Student: The target is a DUF192 domain-containing protein from a Candidatus Aenigmatarchaeota archaeon: MVVVFNKTRNERVENIEVACSLFKRAKGLMFRKNGRMLFDFKKETKAGIWMLFVKFPLDIVFIGDDQKINKIVRDAKPISLNPKTWRLYRARCRFVLEVMAGETRTWQEEDKIKIVWDHERSDKSNC

The starting binder is an antibody Fv: VH: EVQLQQSGAELVKPGASVKLSCKASGYTFTIYLMHWVKQRPGQGLEWIGLILPYWGKTYYNEKFKTRATLTVDKSSSTAYMQLSSLTSEDSAVYYCARPLAPRFFPIMYVWGTGTTVTVSS VL: QIVLTQSPALMAASPGEKVTITCSVSSSIDDYELHWYQQKSETSPKPWIYGDNLLVSGVPIRFSGSGSGTSYSLTISSLEAEDAATYYCQQSSPTSSTFGGGTKLEIK

A model of the two together, with the target as the first chain:
Amino acid sequence: MVVVFNKTRNERVENIEVACSLFKRAKGLMFRKNGRMLFDFKKETKAGIWMLFVKFPLDIVFIGDDQKINKIVRDAKPISLNPKTWRLYRARCRFVLEVMAGETRTWQEEDKIKIVWDHERSDKSNC
Amino acid sequence: EVQLQQSGAELVKPGASVKLSCKASGYTFTIYLMHWVKQRPGQGLEWIGLILPYWGKTYYNEKFKTRATLTVDKSSSTAYMQLSSLTSEDSAVYYCARPLAPRFFPIMYVWGTGTTVTVSS
Amino acid sequence: QIVLTQSPALMAASPGEKVTITCSVSSSIDDYELHWYQQKSETSPKPWIYGDNLLVSGVPIRFSGSGSGTSYSLTISSLEAEDAATYYCQQSSPTSSTFGGGTKLEIK
Repeated sequence: MVVVFNKTRNERVENIEVACSLFKRAKGLMFRKNGRMLFDFKKETKAGIWMLFVKFPLDIVFIGDDQKINKIVRDAKPISLNPKTWRLYRARCRFVLEVMAGETRTWQEEDKIKIVWDHERSDKSNC
Repeated sequence: EVQLQQSGAELVKPGASVKLSCKASGYTFTIYLMHWVKQRPGQGLEWIGLILPYWGKTYYNEKFKTRATLTVDKSSSTAYMQLSSLTSEDSAVYYCARPLAPRFFPIMYVWGTGTTVTVSS
Repeated sequence: QIVLTQSPALMAASPGEKVTITCSVSSSIDDYELHWYQQKSETSPKPWIYGDNLLVSGVPIRFSGSGSGTSYSLTISSLEAEDAATYYCQQSSPTSSTFGGGTKLEIK
């Protein structure tokens, strides 16, 4: 588990799971009813992400290697079989933070972030 | 280990159909898109279409839409491509390919070994 | 109906030379949609560069990508013998994909 601090807003989001294998286990929040997840690409990349099999709305926060917010997508909706709902959200980032919709309501692009491990869950390479 | 094992070479006559298989292992088959790609000898890559196994939803290149059929068998983690009304233009290697991750914009990251189809009279 | 045109179709270069391969796109695309593959004789294509300029893990740093809109390129800063291959550009979306015709690169 990690805690993500928004240093600019003096706010935080807690109880965030980390995707242990970003690409191989990146089901992420698929098929869940709620939750929060941080994805670490380990370096700057161009992320394109979609809401396939995510059952609840998300705020999606794209965070650079400098731990600044590059883009926020608020209230991203689940998609259906209708291809018009197959929307891709894109940004340059190292991290993607997915949280329940509304949890980043005050957050803005360029806000400074700090990612902190919960000291109790730092066993083995934890991804 | 993620692997896409494709069926063996096919020799078929013009006007017939062929059904190629791509058996997936080492990952959750149903939630990744599966692409199919054609390559004629000495020529470039041509996208045939894709399937999302969980829903069985397909999208095709317009060029192949009337002759190609993509299906899956979820219980065996196997994707299939059937191509009908074969001509010599269909003599090619056919690949299946999977994106890097299910939620991320797909680059075709894991490629199958390819199946050679030869159409001859 | 996006069309990708690669140029040149065939080229040869000496070890140590700088090589540039181009990919022209029939209408403007987002660079996140443009990718490159390397294919050697009798093998499956390998993902090489994605999102225009990001190297796939294990790709040598002598490779780079650049471009925007309708014009993209792959560059090898100093050609090595192992770089002899055919290179394909690709434009993709969640529901469709298109490849360029390929550029075969040979060593002189």

Where do they meet?

Tutor: Numbering each chain sequentially, the heavy chain covers a largely hydrophobic patch including target Phe23, Met30, Phe31, Trp50, Phe53 and Trp86. The light chain faces more polar strands bearing target Thr45, Lys46, Arg90 and Arg92. All structures and binding effects here are computed, not measured. Each trial is compared with the parent, the best design so far.

Student: What is the expected outcome of light-chain Asp52Thr?

Tutor: Binding is likely much impaired. Asp52, in CDR-L2, only grazes target Lys46, and the variant has no reliable pose. Losing negative charge near a lysine may matter, but so slight a contact hardly explains the drop.

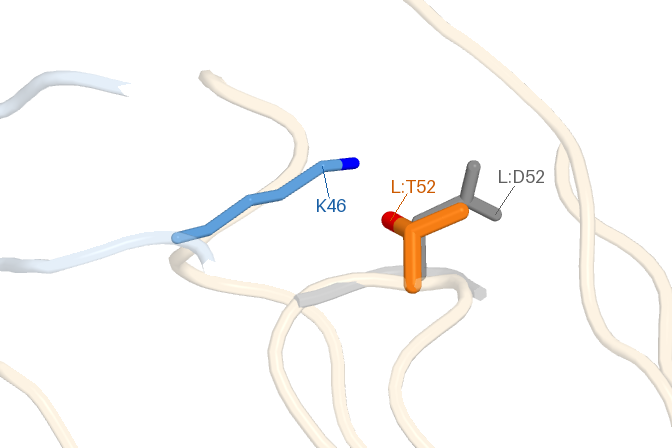
Light-chain Asp52Thr overlaid on the parent's pose near target Lys46, with the old side chain gray, the new one orange and target residues blue. Only one of the repeated predictions is pictured each time, with dashes for its possible hydrogen bonds; the text counts only contacts that most of the models share.

Student: Tell me what heavy-chain Phe105Met does to affinity.

Tutor: It lowers predicted affinity. Both residues make a backbone hydrogen bond from CDR-H3 to target Gly48, but methionine loses the packing on target Leu88. A broad ring probably fills this space better than a flexible chain.

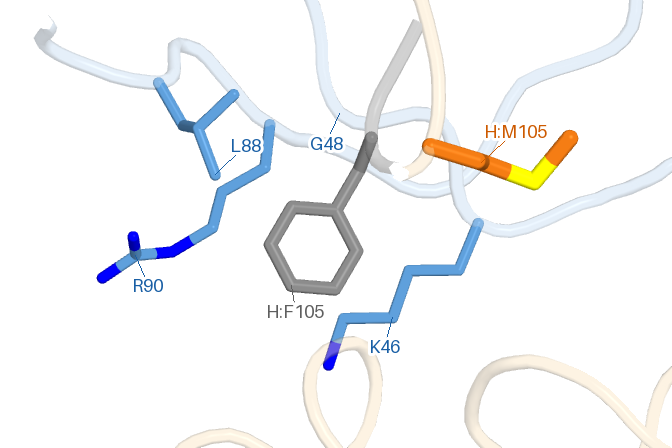
Heavy-chain Phe105Met with target Lys46, Gly48, Leu88 and Arg90.

Student: Does heavy-chain Trp55Leu help or damage the interface?

Tutor: Binding likely suffers. Trp55, in CDR-H2, lies against target Leu52, Phe53, Ser80 and Leu81, while leucine keeps no stable contact. Heavy-chain Tyr59 also leaves target Pro83. Leucine is hydrophobic too, but seems too small to span this surface.

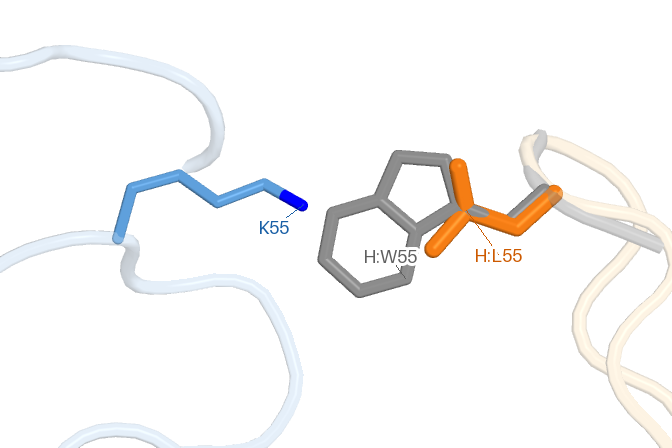
Heavy-chain Trp55Leu near target Lys55, with the parent overlaid on the new pose.

Student: With light-chain Tyr50Met, would you call the binder stronger or weaker?

Tutor: Stronger, by prediction, so this becomes the parent. The framework tyrosine hydrogen-bonds to target Thr45, whereas methionine just brushes Thr45 and Leu22. Elsewhere, heavy-chain Leu52 and Trp55 gain packing on target Trp86, and Trp55 on target Ile79, while light-chain Asp31 loses its salt bridge to target Lys46. Any benefit may come from the binder settling differently.

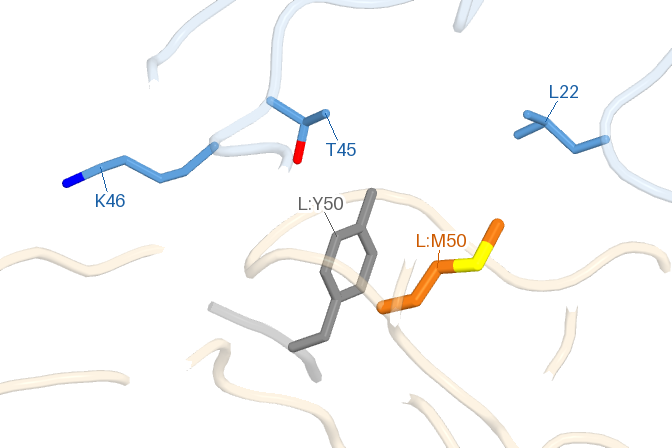
Light-chain Tyr50Met with target Leu22, Thr45 and Lys46.

Student: Does heavy-chain Leu100Ile do anything to binding?

Tutor: Yes, it is predicted to weaken it. Either isomer rests on target Phe23, but contacts shift elsewhere, with heavy-chain Trp55 losing target Ile79. Branching nearer the backbone may nudge CDR-H3, though the contacts give no clear cause.

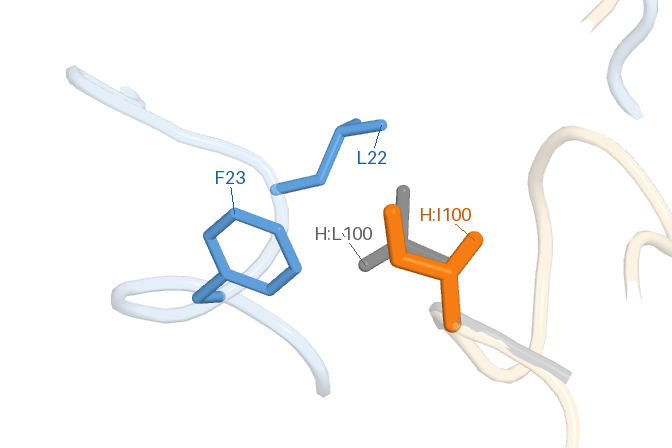
Heavy-chain Leu100Ile with target Leu22 and Phe23.

Student: Which better describes heavy-chain Ile31Gln, stronger than the parent or weaker?

Tutor: Far weaker in the predictions. Ile31, in CDR-H1, nestles against target Lys27, Met30, Phe31 and Phe53, and with glutamine no dependable pose emerges. A polar amide probably fits poorly among these mostly greasy neighbors.

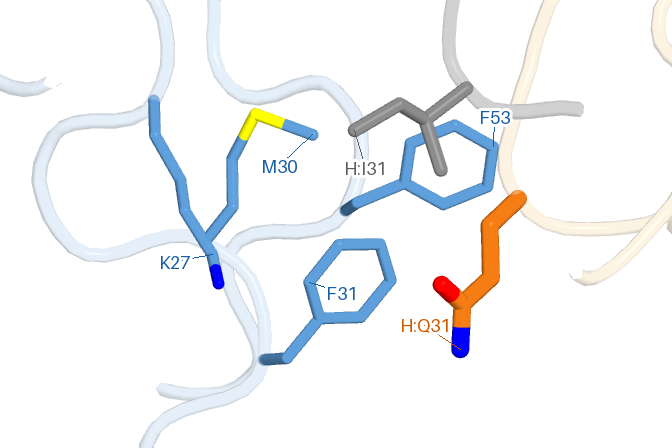
Heavy-chain Ile31Gln with target Lys27, Met30, Phe31 and Phe53.

Student: What should we expect from light-chain Ile29Glu?

Tutor: Likely improved binding, and the edit is carried forward. Ile29, in CDR-L1, skims target Arg90, and glutamate makes no lasting contact. Heavy-chain Lys57 gains packing on target Leu81, and light-chain Pro94 on target Trp86. Negative charge may suit this basic region, but no direct pairing explains the gain.

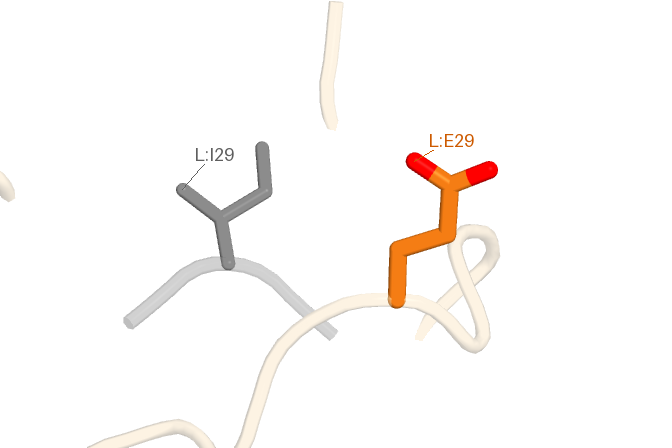
Light-chain Ile29Glu, with the parent overlaid on the new pose and no target residue close enough to draw.

Student: What does heavy-chain Arg103Glu do to affinity?

Tutor: It sharply lowers predicted affinity. From CDR-H3, Arg103 packs against target Met30, Ile49 and Val54, hydrogen-bonds to the target's Trp50 backbone through both main chain and side chain, and forms a salt bridge with target Glu98. Glutamate merely brushes target Gly48 and Trp50, and Glu98 would presumably repel it.

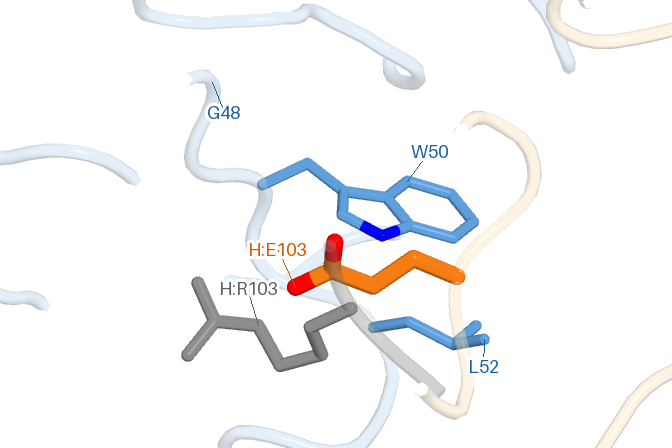
Heavy-chain Arg103Glu with target Gly48, Trp50 and Leu52, the parent overlaid on the new pose.

Student: On the current parent, does light-chain Asp52Thr help or damage the interface?

Tutor: Binding likely suffers. Asp52 now forms a salt bridge with target Arg92, while neutral threonine holds no contact. Both trials of this edit suggest that an acid suits this spot.

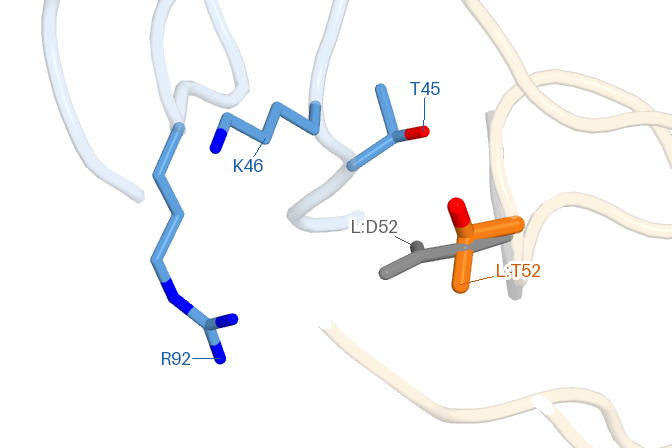
Light-chain Asp52Thr with target Thr45, Lys46 and Arg92.

Student: If light-chain Met50Tyr restores the tyrosine, is the binder stronger or weaker?

Tutor: Neither, as predicted binding is comparable, and methionine stays. Both only graze target Thr45, so the original hydrogen bond does not return. Methionine's earlier advantage seems to depend on the surrounding design.

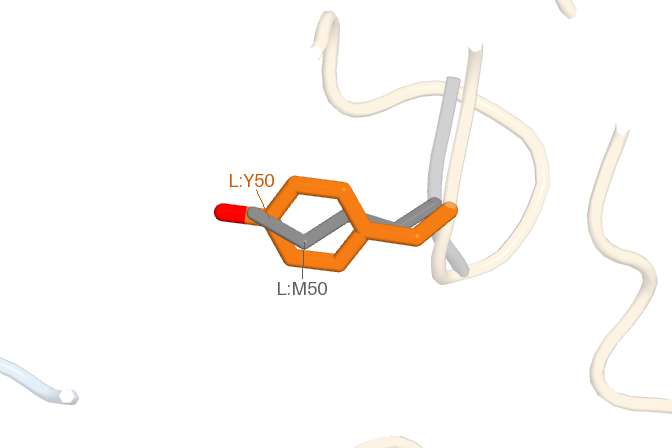
Light-chain Met50Tyr, with no target residue close enough to draw.

Student: Does heavy-chain Arg103Thr affect binding at all?

Tutor: Yes, it greatly weakens modelled binding. Threonine keeps the main-chain bond to target Trp50 and the packing on target Met30, and adds a hydrogen bond to the target's Ala26 backbone. But it misses target Ile49, Val54 and Glu98, so simply avoiding a negative charge appears insufficient.

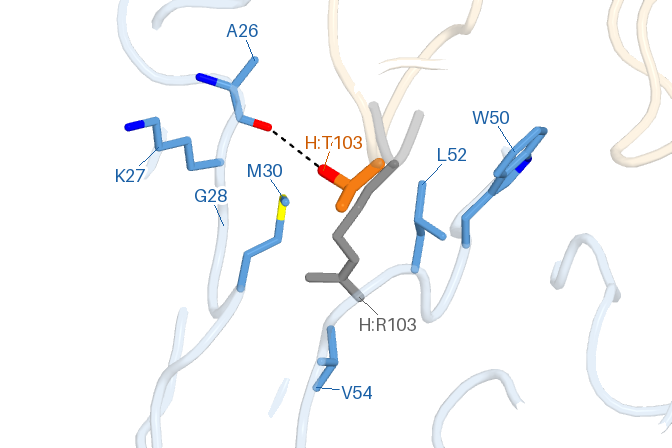
Heavy-chain Arg103Thr with target Ala26, Met30, Trp50 and Val54.

Student: Is the heavy-chain Pro106Leu variant stronger or weaker than the parent?

Tutor: It is a stronger predicted binder and becomes the parent. Proline lightly touches target Leu88, and leucine grazes both Leu88 and Trp50. Meanwhile, light-chain Asp30 gains salt bridges to target Lys46 and Arg90, and light-chain Tyr72 a hydrogen bond to Arg90. Removing proline's constraint on CDR-H3 may let the light chain sit better.

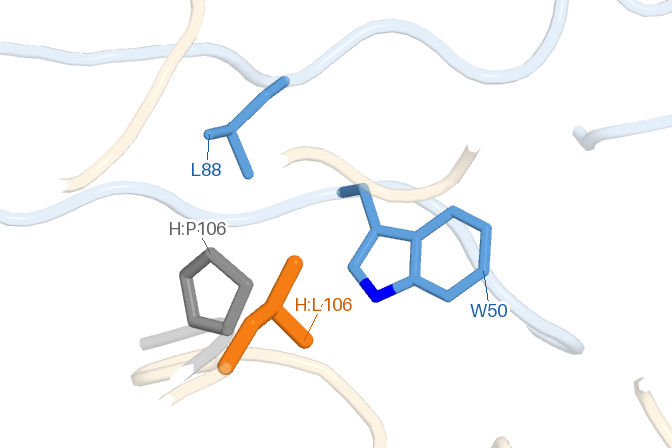
Heavy-chain Pro106Leu with target Trp50 and Leu88.

Student: What is the expected outcome of light-chain Asp31Gln?

Tutor: Binding is likely comparable, so the parent stands. Aspartate skims target Leu88, and glutamine skims Leu88 and Arg87. With no salt bridge here in this parent, the charge seems dispensable.

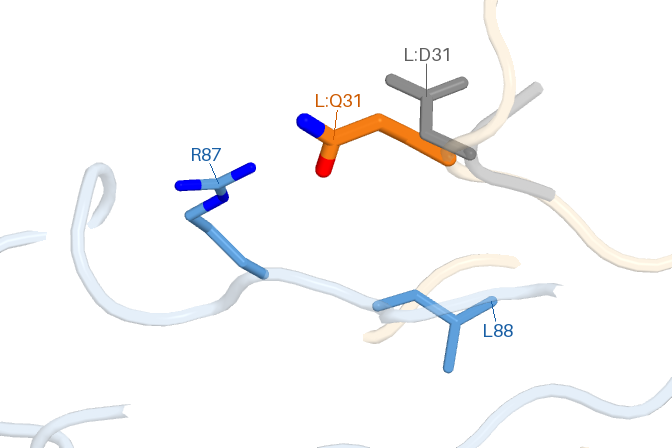
Light-chain Asp31Gln with target Arg87 and Leu88.

Student: Tell me what heavy-chain Tyr109Gly does to affinity.

Tutor: It leaves predicted affinity about the same, and tyrosine stays. Glycine gives up the ring's packing on target Phe23, and light-chain Tyr72 loses its bond to target Arg90. Apparently neither contact contributes much.

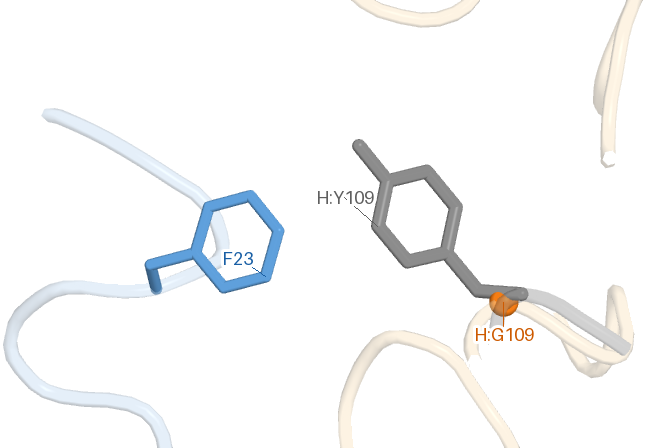
Heavy-chain Tyr109Gly with target Phe23.

Student: Does heavy-chain Arg103Ala help or damage the interface?

Tutor: Binding likely suffers badly, and no trustworthy pose remains. A methyl group cannot replace arginine's packing, side-chain hydrogen bond or salt bridge to target Glu98. Together with glutamate and threonine, this suggests a need for length and positive charge, without separating the two.

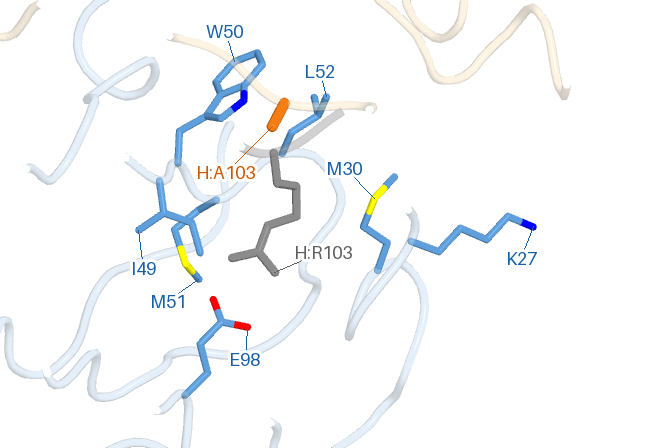
Heavy-chain Arg103Ala overlaid on the parent's pose, with target Met30, Ile49, Trp50 and Glu98.

Student: Which design comes out best overall?

Tutor: The one carrying light-chain Tyr50Met and Ile29Glu with heavy-chain Pro106Leu. It is predicted to bind far better than the start, with a confidently modelled interface.

Its sequence is: VH: EVQLQQSGAELVKPGASVKLSCKASGYTFTIYLMHWVKQRPGQGLEWIGLILPYWGKTYYNEKFKTRATLTVDKSSSTAYMQLSSLTSEDSAVYYCARPLAPRFFLIMYVWGTGTTVTVSS VL: QIVLTQSPALMAASPGEKVTITCSVSSSEDDYELHWYQQKSETSPKPWIMGDNLLVSGVPIRFSGSGSGTSYSLTISSLEAEDAATYYCQQSSPTSSTFGGGTKLEIK

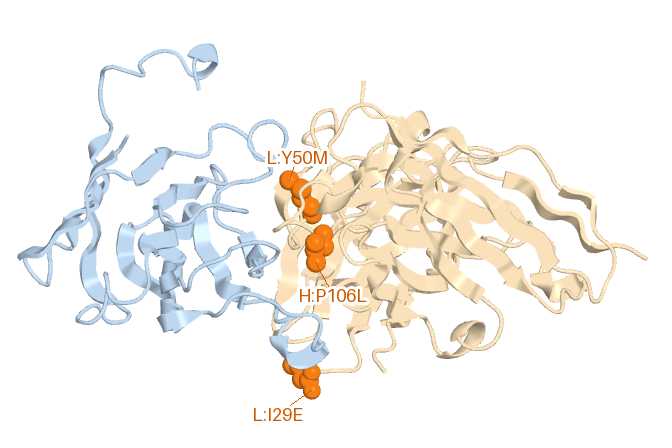
The final complex, with the target pale blue, the binder pale orange and side chains that differ from the start as orange spheres.

Student: So what does this target want from a binder?

Tutor: The predictions favor a heavy-chain core with long, positive Arg103 reaching target Glu98 and the Trp50 backbone, and hydrophobic Ile31 against target Met30, Phe31 and Phe53. They also favor large aromatics at heavy-chain 55 and 105, and leucine over isoleucine at 100.

On the light chain, they favor acids facing the target's basic residues, notably Asp52 by Arg92. Light-chain 31 and 50 and heavy-chain 109 look more tolerant. The gains come at lightly touching positions, apparently indirectly, so the predictions favor exploring those while avoiding shorter or less hydrophobic replacements in the core, or removal of Asp52's charge.